Side-chain replacements in a nanobody modeled against a DUF3143 domain-containing protein

The target was a DUF3143 domain-containing protein from Synechococcales: MTFSGSLEELSALVQQLGLPCHWEHKGAFELCVFDDGVSNLKLNWWPETGALRLVGDPEQRVDVERRLAELLAG

The starting nanobody, numbered sequentially along its chain, was: EVKLVESGGGLVQPGGSLRLSCAASGSISGFILMGWYRQTPGKQRDLVADIYGDSDPFYGDSVKGRFTISRDNTKNTVYLQMNSLKPEDTAVYYCYGLDDGPGEYWGQGTQVTVSS

The two are predicted to dock like this:
């Protein structure tokens, strides 16, 4: 997945997932930590390339990946 | 080819300690994330702990204050020190690694059993 835009724009899209999260700066990338108490998912975004990577258990993240891809498309 | 290999699992009494190790082999420049998940039969894998580079570690709520994750940057190795073990810590523990590209890696798992 990729996203070309600002952190504010990405954060607004991610908020549409309806999952509580907070953002941290990690040098080369931005990190969203989902605080839903269940999934323990994370989202990495590299602003320079636009790369997005959802991190966590494959079974738990598949639905979130699909929903995020739909938001990015639309 | 990059492989993750866990070691250090076993049987231990409640209140005891174990130290898990996971070493990466093969040609890799490094991992941006290494960590541990655990799984009991019939359940999803739960995040135990992970660590980005040499940043502050993250812990699941059920293990905070009892488990410590650390990395050895020179060996692409991650460790999990497990103290004050409880029967509910019984699970297969999986090492997990994420490179700075598309690569996502899971180990084969090591059994930890906490029982009197």
């Amino acid at each position: 997945m990729t996203f070309s835009g600002s952190l504010e724009e990405l954060s607004a899209l991610v908020q549409q997932l309806g999952l509580p999260c907070h953002w941290e700066h990690k040098g080369a990338f931005e990190l969203c930590v989902f605080d839903d108490g269940v999934s323990n998912l994370k989202l990495n975004w590299w602003p320079e390339t636009g790369a997005l990577r959802l991190v966590g258990d494959p079974e738990q993240r598949v639905d979130v990946e699909r929903r995020l891809a739909e938001l990015l498309a639309g | 080819e990059v492989k993750l290999v866990e070691s250090g699992g076993g049987l231990v009494q409640p209140g005891g300690s174990l130290r898990l190790s996971c070493a990466a082999s093969g040609s890799i420049s490094g991992f941006i994330l290494m960590g541990w998940y655990r799984q009991t039969p019939g359940k999803q894998r739960d995040l135990v702990a992970d660590i980005y580079g040499d940043s502050d570690p993250f812990y699941g709520d059920s293990v905070k204050g009892r488990f410590t994750i650390s990395r050895d940057n020179t060996k692409n190795t991650v460790y999990l020190q497990m103290n004050s073990l409880k029967p509910e810590d019984t699970a297969v523990y999986y090492c997990y690694g994420l490179d700075d590209g598309p690569g996502e890696y899971w180990g084969q798992g090591t059994q930890v059993t906490v029982s009197s």

All structures were modeled rather than measured, so every effect on binding is a prediction.

Step 1 made the replacement G101D in CDR3, where the glycine backbone had hydrogen-bonded to target R53. It was computed to be favorable, and the variant became the current lead. D101 held no steady contact, but the pose shifted: binder I32 reached target F29, binder Y37 hydrogen-bonded to the target G56 backbone, and binder Q44 moved from target Q60 to E59, while binder W106 left target P58. The benefit may have come from this repositioning.

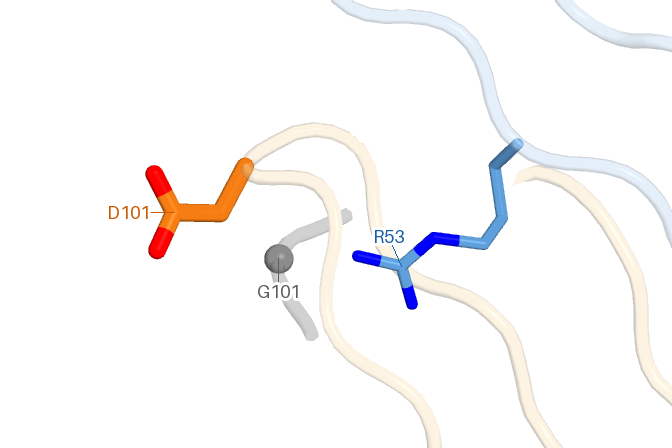
G101D near target R53, with the old side chain in gray, the new one in orange and the target in blue. Here and below, any dashes link polar atoms that lie close in one sampled model; the text follows the consensus of the predictions, so the two can differ.

Step 2 combined L33D in CDR1 with G103S in CDR3. L33 had packed against target V55, and G103 had grazed target R53. The computed effect was unfavorable. D33 scarcely reached V55, S103 had no steady partner, and despite new contacts elsewhere, binder D50 lost its salt bridge to target K42. A carboxylate is a poor match for valine, although the two replacements were not separated.

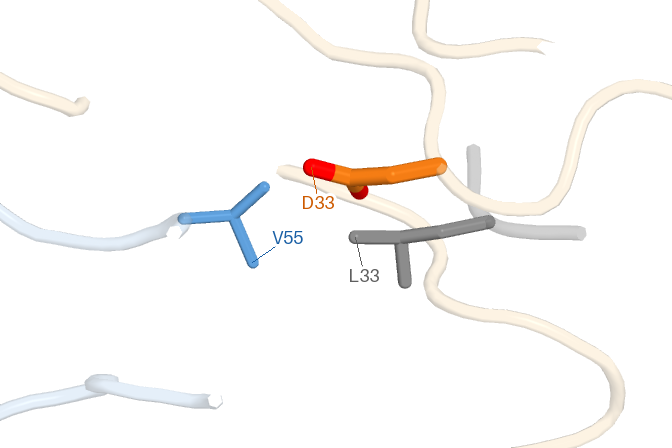
L33D beside target V55.

In step 3, I32R replaced a CDR1 isoleucine that lay against target F29 and W46. This was computed to be strongly unfavorable. No reliable pose emerged, possibly because a long, charged side chain could not settle where a compact hydrocarbon had met the aromatic rings.

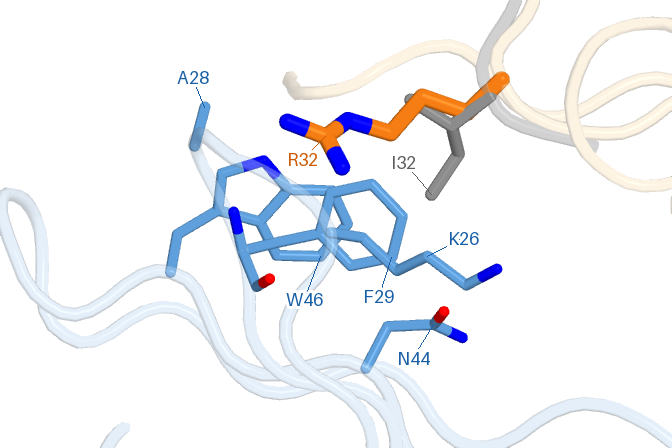
I32R laid onto the earlier pose, with target K26, A28, F29, N44 and W46.

Step 4 introduced P102R in CDR3, where proline had rested on target W46, A51 and R53. The computed result was highly unfavorable, and the variant could not be placed with confidence. Arginine would have removed the ring's restraint on the loop and brought positive charge next to R53, either of which could have contributed.

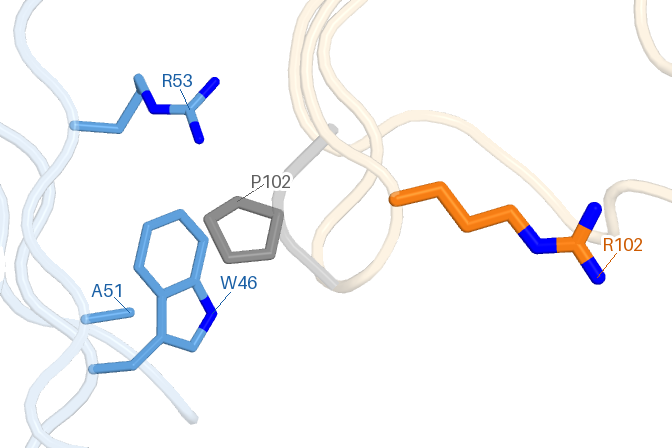
P102R superimposed on the earlier pose, with target W46, A51 and R53.

Step 5 paired D56R in CDR2 with P102I. Binder D56 had formed a salt bridge with target K26 while lying near the like-charged E24, and P102 had sat on target W46, A51 and R53. Together they were computed to be very unfavorable. The binding geometry was again uncertain. Repulsion from K26 and loss of the proline's shape were both plausible causes.

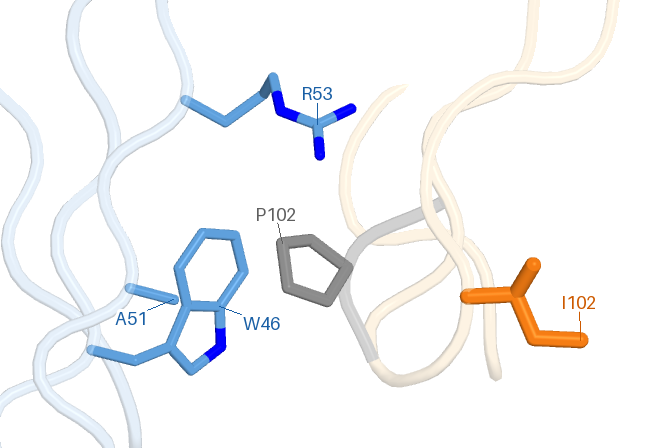
P102I laid onto the earlier pose, with target W46, A51 and R53.

Step 6 made G30N in CDR1 and D101S in CDR3, replacing residues with no steady target contact. The pair was computed to be favorable, and both were carried forward in the current lead. Neither N30 nor S101 engaged the target consistently, so the contacts did not explain the gain or show which replacement supplied it.

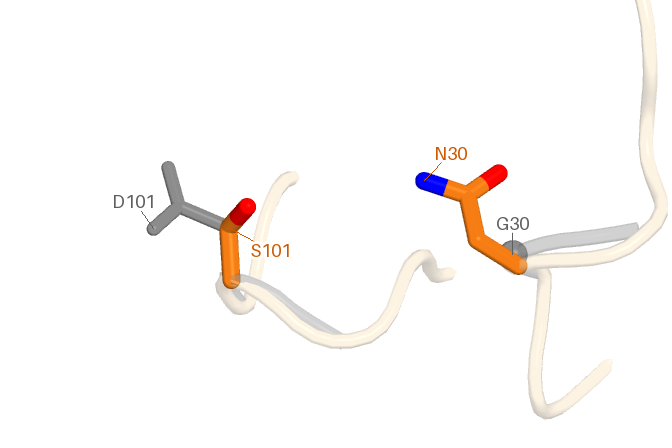
G30N and D101S, with no target residue close enough to draw.

In step 7, S55G removed a CDR2 side chain that had no lasting contact with the target. The computed effect was strongly favorable, making this variant the current lead. G55 also stayed clear, but neighboring D54 gained packing and a salt bridge with target K26, and binder F58 exchanged target N40 for V33. Binder Q44 lost a hydrogen bond to the target E59 backbone. Glycine permits backbone angles that strain other residues, and it may have let CDR2 turn into a better fit.

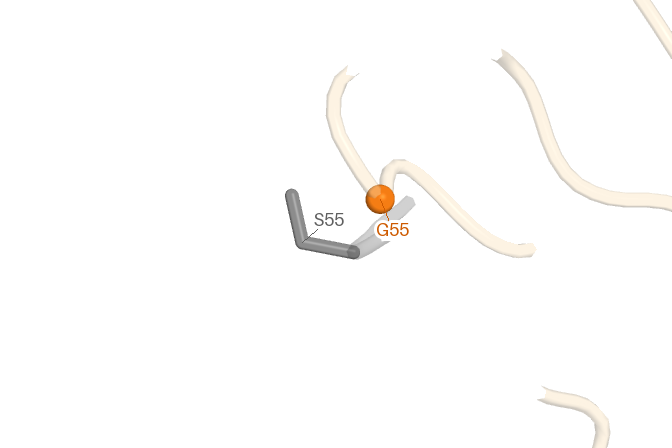
S55G, with no target residue near enough to show.

Step 8 combined D50S in CDR2 with P102E. Binder D50 had been salt-bridged to target K42, while P102 had packed on target W46, A51 and R53 and hydrogen-bonded to R53 through its backbone. The combination was computed to be highly unfavorable. Neither new residue held a contact, and although binder D100 reached W46, binder Y52, D54 and F58 each lost packing. Disrupting two loops at once probably loosened the wider interface.

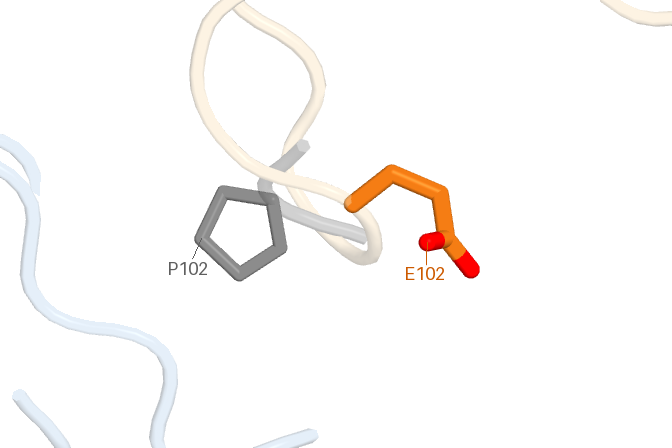
P102E with the old binder laid onto the new pose and no target residue close enough to draw.

Step 9 introduced D54Q and F58E in CDR2. D54 had packed and paired with target K26, and F58 had covered target L31, V33 and K42. The computed outcome was strongly unfavorable. E58 formed a salt bridge with K42, but Q54 had no steady contact, binder D56 lost its bridge to K26, and binder Y37 lost its hydrogen bond to target G56. The new ion pair apparently could not offset the lost nonpolar packing and K26 interactions.

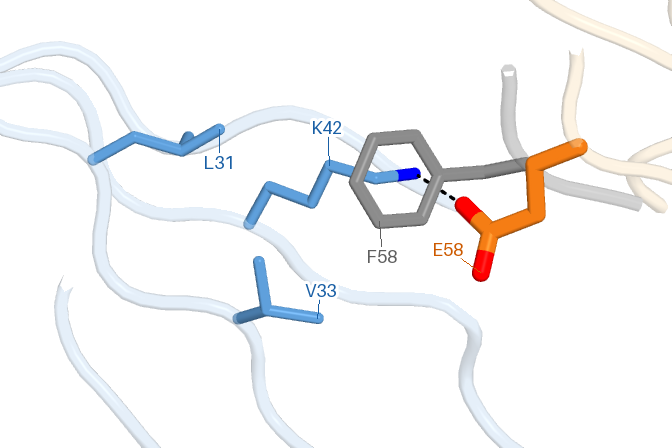
F58E with target L31, V33 and K42.

Step 10 joined I32F to E104D in CDR3. I32 had touched target F29 and W46, and E104 had packed against target R53 and formed salt bridges with R53 and R61. This pair was computed to be very unfavorable. F32 retained only W46 and D104 only R61, while binder P102 slipped off target W46 and A51. Aspartate may have been too short to span the arginines, though the larger residue at 32 could also have displaced CDR3.

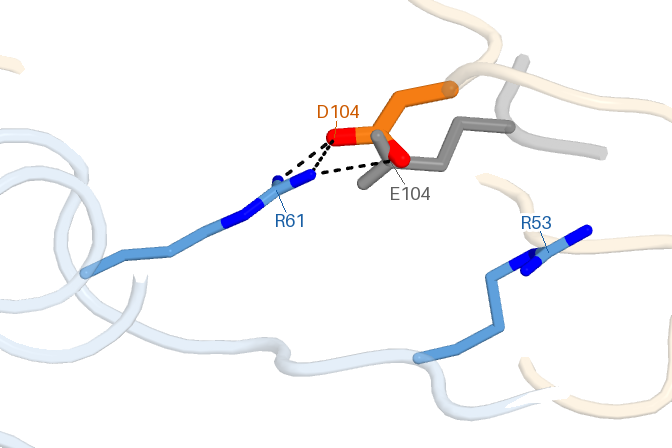
E104D with target R53 and R61.

Step 11 tested I32F with D56Q, altering the binder's contact with target F29 and W46 and the aspartate near target E24 and K26. An unfavorable effect was computed. F32 touched both aromatic residues and Q56 hydrogen-bonded to E24 and K26, but binder E104 no longer packed on target R53. CDR3 had lost packing in both F32 variants, suggesting that the bulkier ring disturbed it.

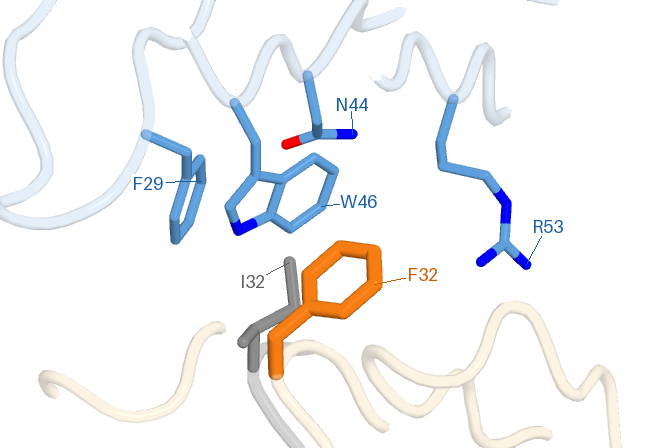
I32F with target F29, N44, W46 and R53.

In step 12, Y52E replaced a CDR2 tyrosine that had packed against target F29, L31, K42 and N44 and hydrogen-bonded to N44. The replacement was computed to be highly unfavorable and yielded no dependable pose. Glutamate could in principle pair with K42, but it probably lacked the broad surface needed to cover this patch.

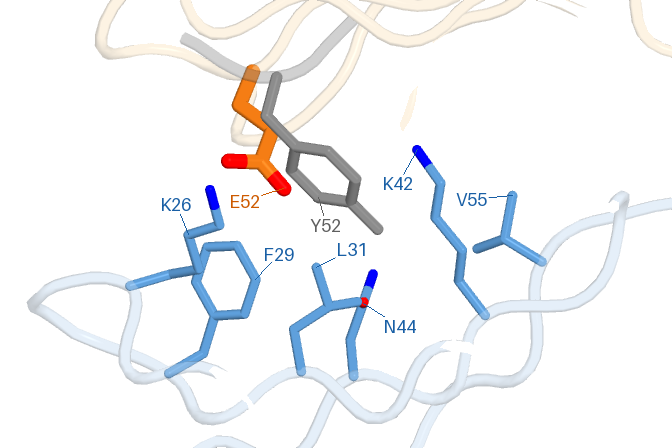
Y52E with target K26, F29, L31, K42, N44 and V55.

Step 13 made D56Q alone, at the aspartate that bridged to target K26 and lay close to E24. It was computed to be about neutral, and the current lead was retained. Q56 hydrogen-bonded to both residues, so relief of repulsion may have balanced the lost salt bridge. This pointed to I32F as the likelier source of the penalty in step 11.

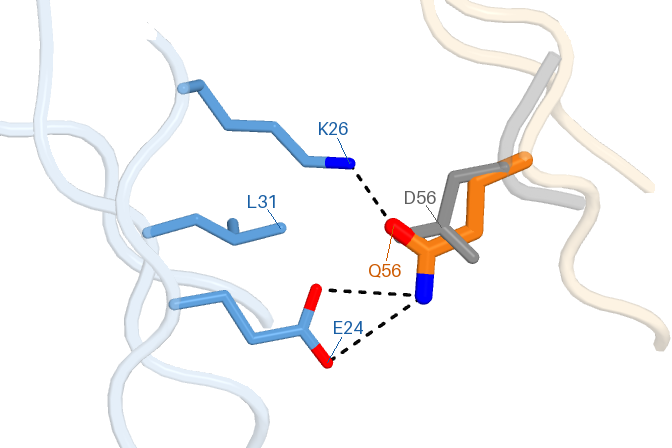
D56Q with target E24, K26 and L31.

Step 14 introduced Y96H at the base of CDR3, where tyrosine had packed on target V55. The computed effect was essentially neutral, and the replacement was not carried forward. H96 kept the contact, suggesting that a smaller ring sufficed and the tyrosine hydroxyl added little.

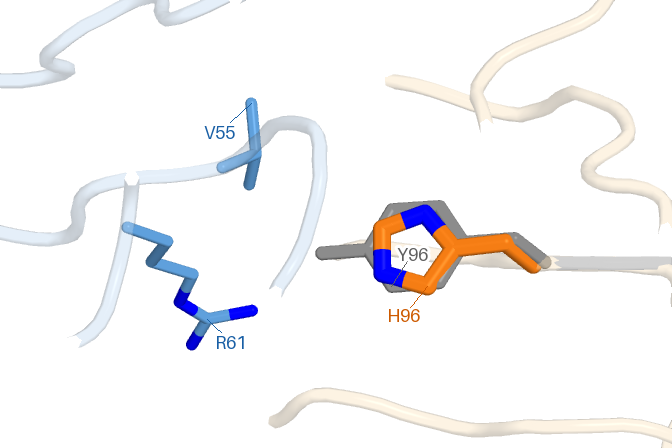
Y96H with target V55 and R61.

Step 15 combined Y52S with F58Y. Y52 had contacted target F29, L31, K42 and N44, and F58 had lain on target L31, V33 and K42. The pair was computed to be strongly unfavorable. Y58 kept its partners, but S52 touched only F29. The pose shifted, giving binder Q44 new contacts while binder I32 left F29 and binder L47 left target N40. Loss of the ring at 52 was the likelier cause, although F58Y was not tested alone.

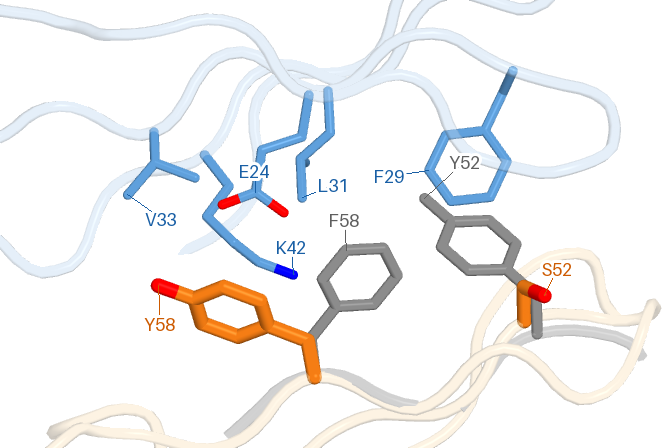
F58Y and Y52S with the old binder laid onto the new pose, showing target E24, F29, L31, V33 and K42.

In step 16, D54Y replaced the aspartate that packed and formed a salt bridge with target K26. The computed effect was very unfavorable. Y54 made only glancing contact with K26, and binder F58 came away from target V33 and K42. As with glutamine in step 9, an uncharged residue failed to hold the lysine, suggesting that this ion pair helped seat CDR2.

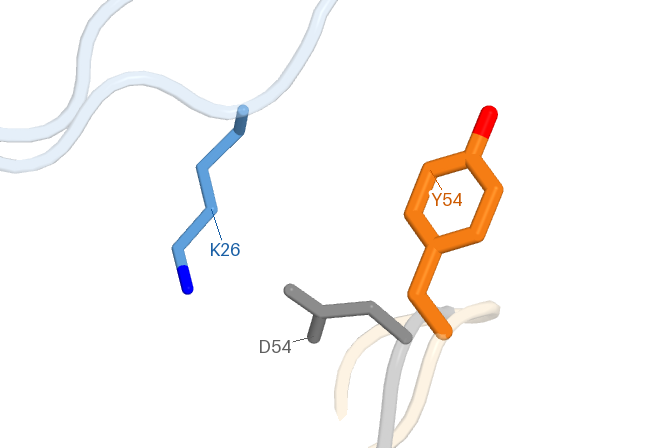
D54Y beside target K26.

Step 17 made P102G, removing the ring that rested on target W46, A51 and R53. This was computed to be unfavorable. G102 kept the backbone hydrogen bond to R53 and binder D100 gained one to W46, but the proline's packing was gone. Every variant lacking P102 had fared worse, consistent with a need for its compact shape and rigidity.

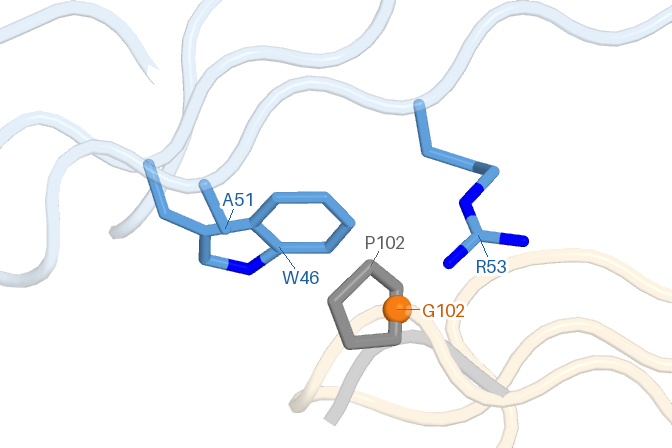
P102G with target W46, A51 and R53.

The best design overall arose in step 7 and carried G30N, S55G and G101S. It had a confidently modeled interface and was computed to be much more favorable than the starting nanobody. Its sequence was: EVKLVESGGGLVQPGGSLRLSCAASGSISNFILMGWYRQTPGKQRDLVADIYGDGDPFYGDSVKGRFTISRDNTKNTVYLQMNSLKPEDTAVYYCYGLDDSPGEYWGQGTQVTVSS

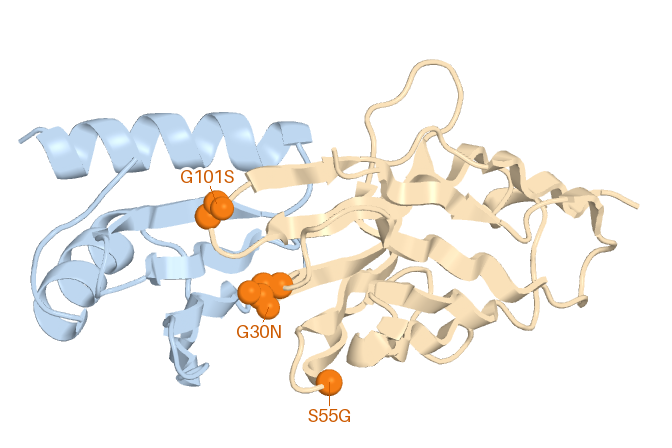
The final complex, with the target in pale blue, the binder in pale orange and the side chains that differ from the start as orange spheres.

The predictions favored a binder that covered the target's exposed strands with rings and compact nonpolar side chains. Binder Y52 spanned target F29, L31, K42 and N44, and binder F58 covered target L31, V33 and K42. Binder I32 met target F29 and W46, P102 fitted against target W46, A51 and R53, and L33 and Y96 lay on target V55. Acidic residues matched the target's positive charges, with binder D50 at K42, D54 at K26 and E104 at R53 and R61. Support was clearest for I32, Y52, D54 and P102, where single replacements were costly; L33, D50, F58 and E104 were changed only in pairs.

The models argued against putting charge on the nonpolar contacts, enlarging I32, shrinking Y52, neutralizing D54 or replacing P102, whereas glutamine at 56 and histidine at 96 were tolerated. The predicted gains came from loop residues that made no steady target contact in the final design, most clearly G55. They therefore favored keeping the contacting side chains and adjusting the loops that present them.